The target was a response regulator from Bacillota.

Target sequence: MSGGVILRYPSLHILTVDDQAGVRCLLDAIVREEGHISYLASNGMEAVEMVKIIRPHLIFMDIRMPVMDGTKALEKIKELGYKFDVVIMTAFTENDVIDRAHKNGVIKCIIKPFDVEDIREVLREVAQKKYSQVSAL

Starting binder: EIIFIFIKRRSFSKFFRIIERIIKRLRREGISDDGIRRIIREILEVYLGSSDDIDEILEYLFDRVARQ

Computed backbone of the complex, before any changes:
Amino acid sequence: MSGGVILRYPSLHILTVDDQAGVRCLLDAIVREEGHISYLASNGMEAVEMVKIIRPHLIFMDIRMPVMDGTKALEKIKELGYKFDVVIMTAFTENDVIDRAHKNGVIKCIIKPFDVEDIREVLREVAQKKYSQVSAL
Amino acid sequence: EIIFIFIKRRSFSKFFRIIERIIKRLRREGISDDGIRRIIREILEVYLGSSDDIDEILEYLFDRVARQ
Repeated sequence: MSGGVILRYPSLHILTVDDQAGVRCLLDAIVREEGHISYLASNGMEAVEMVKIIRPHLIFMDIRMPVMDGTKALEKIKELGYKFDVVIMTAFTENDVIDRAHKNGVIKCIIKPFDVEDIREVLREVAQKKYSQVSAL
Repeated sequence: EIIFIFIKRRSFSKFFRIIERIIKRLRREGISDDGIRRIIREILEVYLGSSDDIDEILEYLFDRVARQ
């Protein structure tokens, strides 16, 4: 495909991890609207198992979850040894949490409450990054 | 009054369209109106934060979509 670029690229596989059904429904709707494939997990343990199967390109991860918090889930997911992007969603602004997220390779932290456009922008940035090697010119 | 002013701010038309799609999808999946209200309440809390007006906004949105 030298010089002839693919103007379309495959849909990304996006996993949303949040124990609130409303958050999962909202992000599911946004992800689908952007043309991607949406997967949902309601807790950290489910997320770890799903990552083994679907190998998502991007994970939206809520840090505060009652069964397994998002930081522990992220650690287990990173132990799987494949590359993916993570965005943390949190109502929590303490610097310690944000610093630990960045040390774990999280590409962005989104603070709740958030705008729909914040999510859309992240999706577009990740998609553009993943396919920047394919010239659209 | 306050709800109308708040609803007219910025990207709320896109937000309403997303809420409309979610409600319609959940109804097609057979989820009760009470179940849908709980889900939409959670969405509003994520989008707006904690607010004394959440229940009023919820019923406004649910009623508006029900008319479509």

All structures and changes in binding were predicted by a computational model rather than measured.

## Variant 1: position 43

Mutating the binder's isoleucine 43 to alanine, in helix 3, gave a better predicted binder, which became the current lead. Isoleucine had rested against target Gly22 and Leu26, whereas alanine reached only Gly22, and binder Val46 gained a contact with target Lys112. A smaller side chain may have let the helix settle more comfortably.

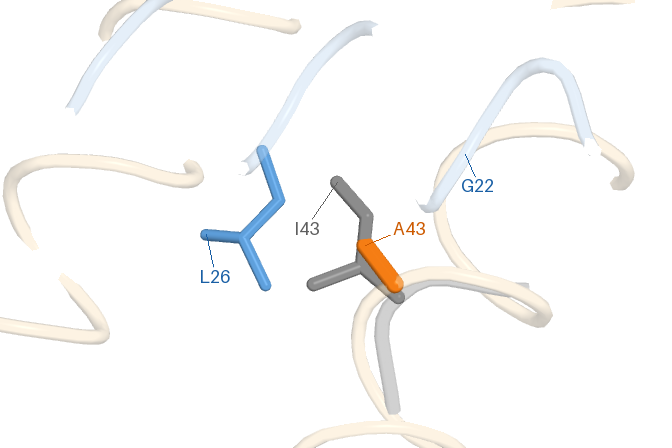
Isoleucine 43 to alanine beside target Gly22 and Leu26, with the old side chain gray, the new orange and target residues blue. The close-ups each come from a single predicted structure, whose polar contacts are dashed; only those that persist from model to model count as bonds in the text.

## Variant 2: positions 25 and 42

Arginine 25 to glycine, in helix 2, with glutamate 42 to leucine, in helix 3, was far inferior by the score. Arg25 had formed a salt bridge with target Asp28, and Glu42 had hydrogen-bonded to the target backbone at Ala21 and Gly22. Neither replacement could supply those interactions, and no reliable binding geometry emerged.

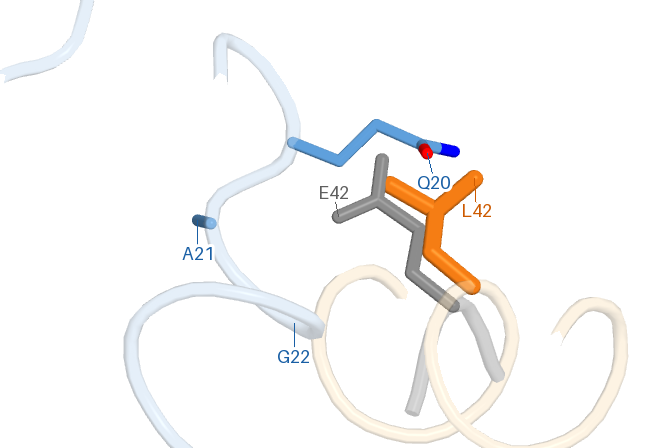
Glutamate 42 to leucine, overlaid on the earlier pose near target Gln20, Ala21 and Gly22.

## Variant 3: position 42

Glutamate 42 to isoleucine alone produced a much poorer predicted binder. Its placement was uncertain, but a hydrocarbon side chain would presumably leave the backbone of target Ala21 and Gly22 without its hydrogen-bonding partner.

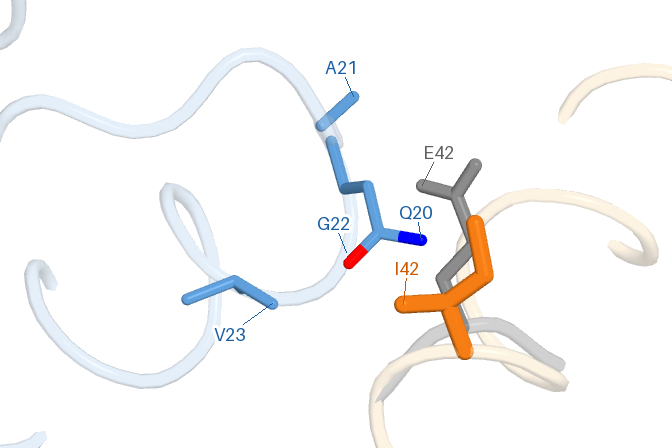
Glutamate 42 to isoleucine, with target Gln20 through Val23.

## Variant 4: positions 25 and 46

Combining arginine 25 to tryptophan with valine 46 to serine, in helix 3, proved far inferior by the score. Tryptophan gave up the bridge to target Asp28 and only grazed Cys25. Serine retained the packing and backbone hydrogen bond with target Phe114 but lost Val23 and Lys112. The two effects could not be separated.

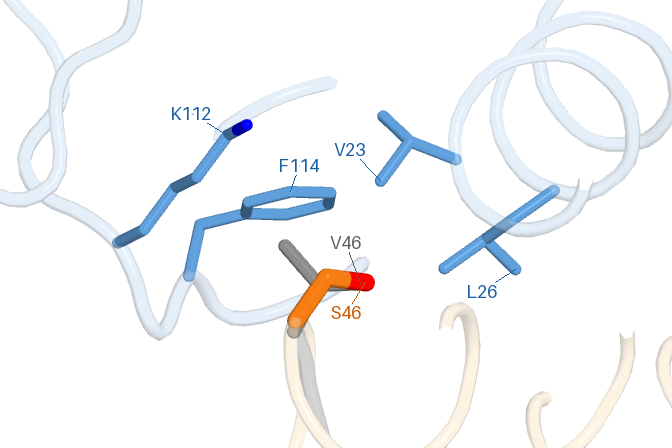
Valine 46 to serine, with target Val23, Leu26, Lys112 and Phe114.

## Variant 5: positions 43 and 46

Alanine 43 to asparagine and valine 46 to lysine together made a much poorer predicted binder. The complex could not be modelled with confidence. Both mutations put larger, polar groups where compact side chains had met target Gly22, Val23 and Phe114, suggesting crowding or costly burial.

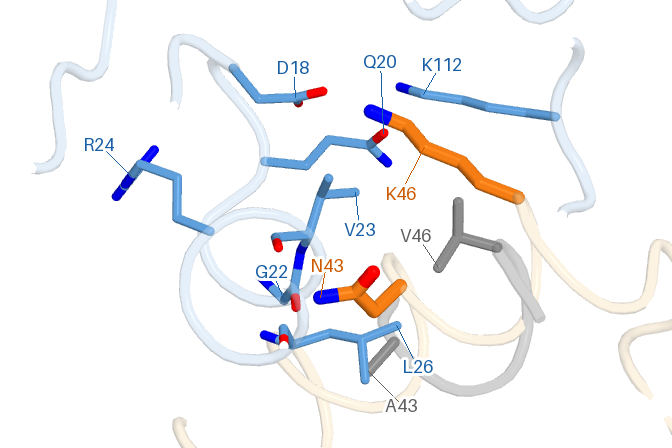
Alanine 43 to asparagine and valine 46 to lysine, overlaid on the earlier pose near target Gly22, Val23 and Lys112.

## Variant 6: position 22

With isoleucine 22 mutated to phenylalanine, in helix 2, the design was far inferior by the score. Isoleucine had fitted against target Cys25 and Ala29, while the variant found no dependable placement. The rigid ring was probably too bulky for this site.

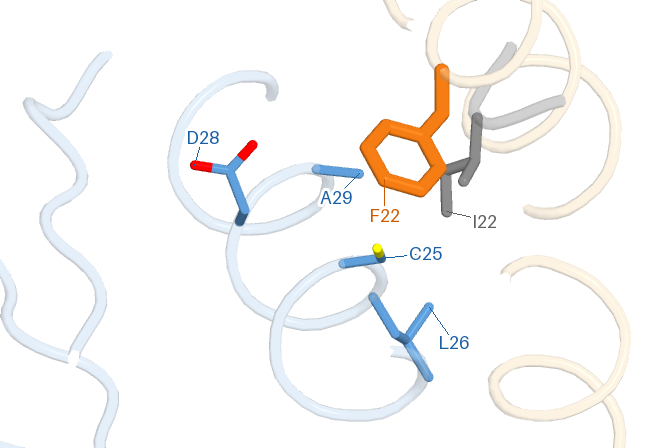
Isoleucine 22 to phenylalanine, with target Cys25, Leu26, Asp28 and Ala29.

## Variant 7: position 15

Phenylalanine 15 to glycine, in helix 2, was superior by the score and was carried forward. The ring had contacted target Leu26 and Val116, whereas glycine merely brushed Val116. Binder Ile22 now reached target Leu26, although binder Tyr47 lost target Asp115. Removing the ring may have improved the fit nearby enough to offset glycine's usual cost in a helix.

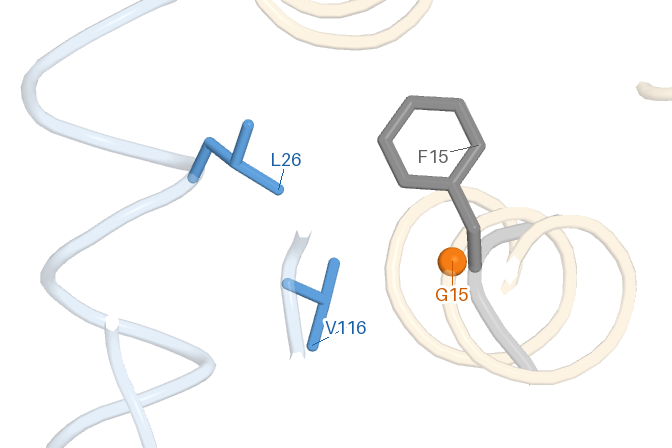
Phenylalanine 15 to glycine, with target Leu26 and Val116.

## Variant 8: position 46

Valine 46 to isoleucine yielded a much poorer predicted binder. Isoleucine preserved valine's interactions with target Val23, Lys112 and Phe114 and added Leu26, so the contacts did not explain the decline. Space here may have been limited.

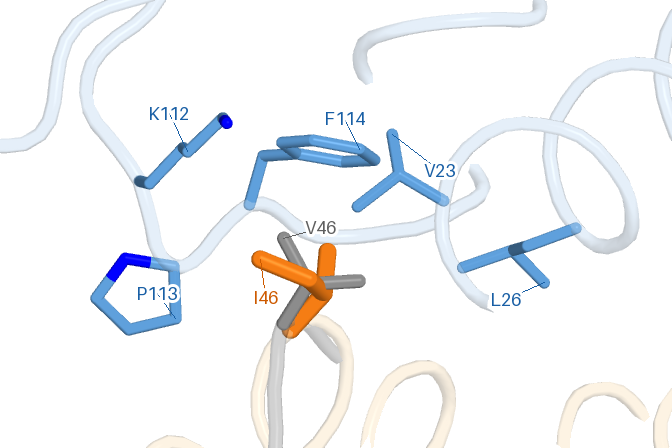
Valine 46 to isoleucine, with target Val23, Leu26, Lys112 and Phe114.

## Variant 9: position 15

Glycine 15 to aspartate was about level by the score, leaving the current lead in place. Aspartate lacked even glycine's faint contact with target Val116, and the binder shifted. Its Ile18 exchanged target Val116 for Leu26, Ala29 and Ile30, its Lys14 moved away from target Arg120, and its Val46 lost target Lys112. These changes may have cancelled out.

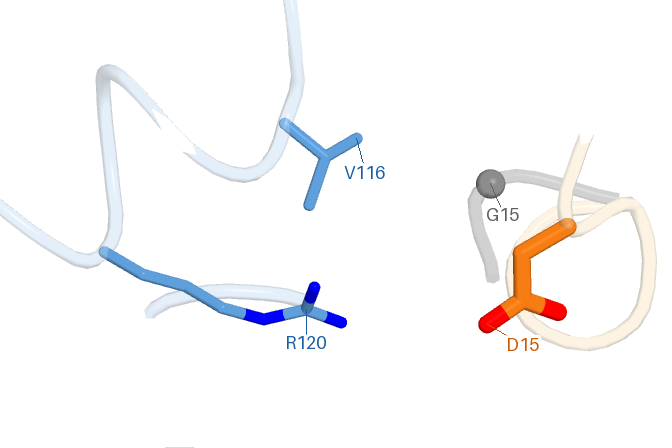
Glycine 15 to aspartate, with target Val116 and Arg120.

## Variant 10: position 42

Glutamate 42 to glutamine was far inferior by the score. Glutamine still met target Gln20 and hydrogen-bonded to the backbone of Ala21 and Gly22, losing only the packing against Gly22. Since the side chains are similar in shape, charge probably mattered: backbone NH groups at the start of a helix, where these target residues lay, favor a carboxylate.

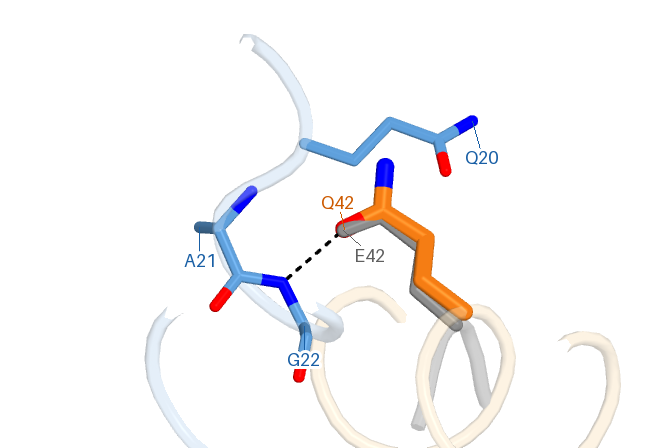
Glutamate 42 to glutamine, with target Gln20, Ala21 and Gly22.

## Variant 11: position 11

Changing serine 11 to isoleucine, in helix 2, gave a poorer predicted binder. Serine had hydrogen-bonded to target Asp115, whereas isoleucine made no lasting contact. Loss of the hydroxyl was the likely cause.

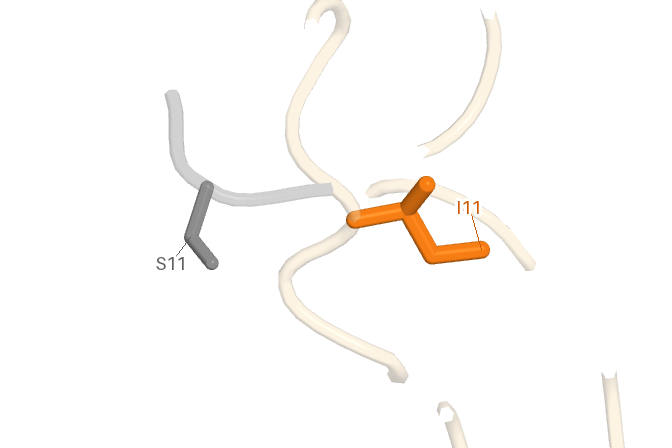
Serine 11 to isoleucine, with the earlier binder overlaid on the new pose.

## Variant 12: positions 18 and 39

Isoleucine 18 to valine, in helix 2, with isoleucine 39 to valine, in helix 3, was inferior by the score. Ile18 had leaned on target Glu33 and Val116, but Val18 made only glancing contacts. Val39 kept target Ala21 and Cys25. This pointed toward position 18, although neither mutation was tested alone.

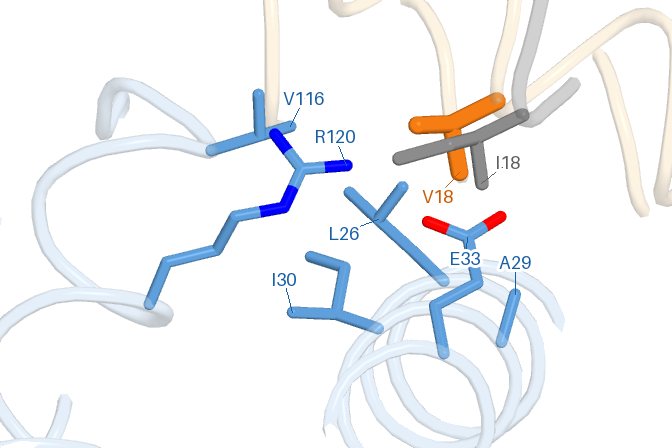
Isoleucine 18 to valine, with target residues including Leu26, Glu33 and Val116.

## Variant 13: positions 21 and 47

Arginine 21 to lysine, in helix 2, and tyrosine 47 to histidine, in helix 3, resulted in a much poorer predicted binder. Arg21 had formed a salt bridge with target Glu33, and Tyr47 had touched target Val116. Without a trustworthy model of the new complex, the cause remained unclear.

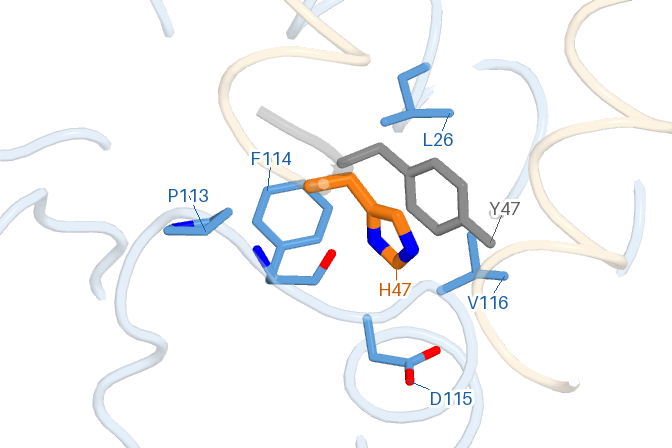
Tyrosine 47 to histidine, overlaid on the earlier pose near target Leu26 and Pro113 through Val116.

## Variant 14: position 43

Alanine 43 to asparagine, this time alone, was far inferior by the score. Alanine had sat against target Gly22, and the variant could not be placed reliably. Together with alanine's advantage over isoleucine, this suggested room for only a small side chain.

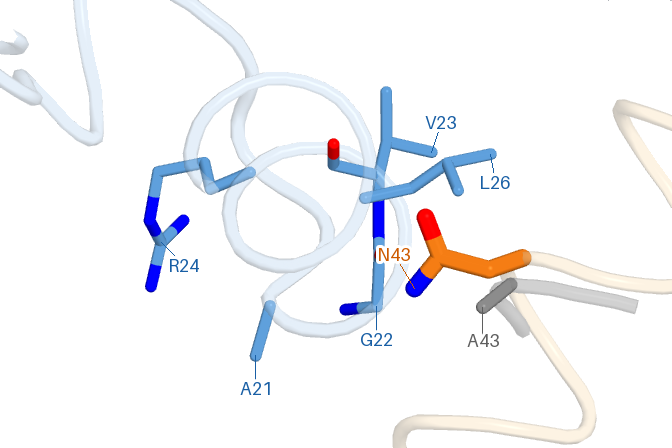
Alanine 43 to asparagine, overlaid on the earlier pose near target Gly22, Val23 and Leu26.

## Variant 15: positions 22 and 25

Pairing isoleucine 22 to leucine with arginine 25 to tryptophan gave a much poorer predicted binder. Leucine kept target Cys25 but lost Leu26 and Ala29, while tryptophan offered no stable contact in place of the bridge to target Asp28. Either loss could have contributed.

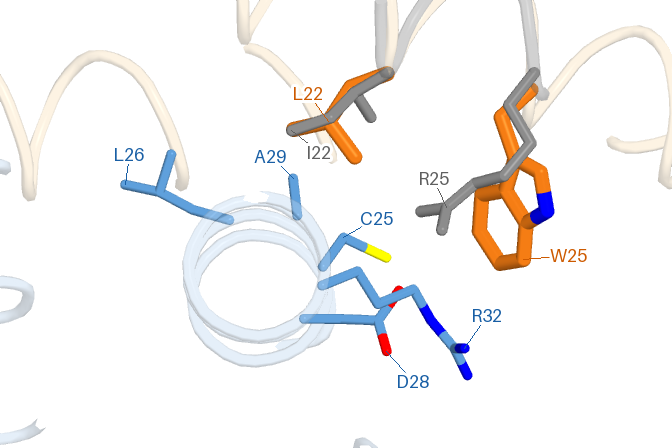
Isoleucine 22 to leucine and arginine 25 to tryptophan, with target Cys25, Leu26, Asp28 and Ala29.

## Variant 16: positions 14 and 46

Lysine 14 to glutamate, in helix 2, with valine 46 to alanine was superior by the score and became the current lead. Lysine had lain near the similarly charged target Arg120, with which glutamate formed a salt bridge. Alanine kept the packing and backbone hydrogen bond with target Phe114 but lost Val23 and Lys112, and binder Tyr47 drew back from target Val116. Turning repulsion into attraction plausibly helped, but neither mutation was isolated.

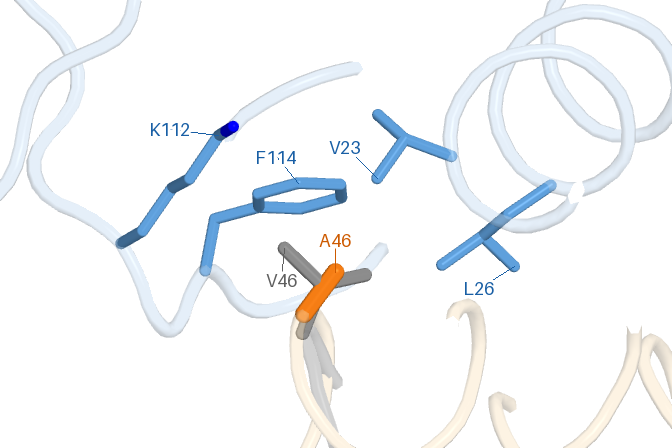
Valine 46 to alanine, with target Val23, Leu26, Lys112 and Phe114.

## Variant 17: positions 47 and 65

Tyrosine 47 to leucine with valine 65 to alanine, in helix 4, gave a comparable predicted binder and was not retained. Leucine settled against target Leu26 and Phe114, which tyrosine had only skimmed, while position 65 had no persistent target contact in either form. The added packing brought no evident net benefit.

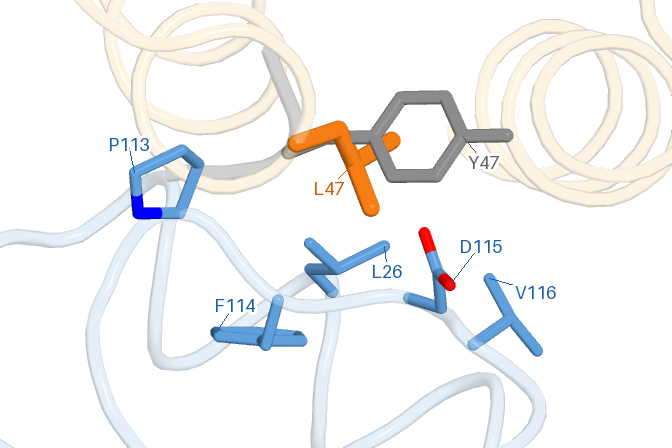
Tyrosine 47 to leucine, with target Leu26 and Pro113 through Val116.

## The final design and what the predictions favored

Variant 16 was the best design overall, far superior to the start by the score and with a confidently predicted interface. It carried lysine 14 to glutamate, phenylalanine 15 to glycine, isoleucine 43 to alanine and valine 46 to alanine.

Final binder: EIIFIFIKRRSFSEGFRIIERIIKRLRREGISDDGIRRIIREALEAYLGSSDDIDEILEYLFDRVARQ

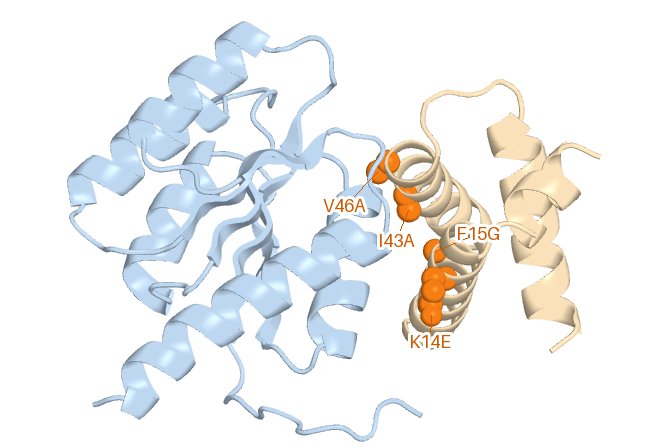
The final complex, with the target pale blue, the binder pale orange and the mutated side chains as orange spheres.

The predictions favored a closely fitted aliphatic core, with binder Ile18 against target Val116, Ile22 against target Cys25, Leu26 and Ala29, and Ile39 against target Ala21 and Cys25. Small residues suited binder positions 15 and 43, and alanine at 46 sufficed to keep the packing and backbone bond with target Phe114.

Around this core they favored complementary polar groups, most clearly binder Glu42 at the backbone of target Ala21 and Gly22, along with Ser11 near target Asp115. Salt bridges joined binder Glu14 to target Arg120, binder Arg17 and Arg21 to target Glu33, and binder Arg25 to target Asp28. The changes to avoid were neutralizing position 42 and adding bulk at 22, 43 or 46. Replacing Arg25 also appeared unfavorable, although it was only ever tried alongside another mutation.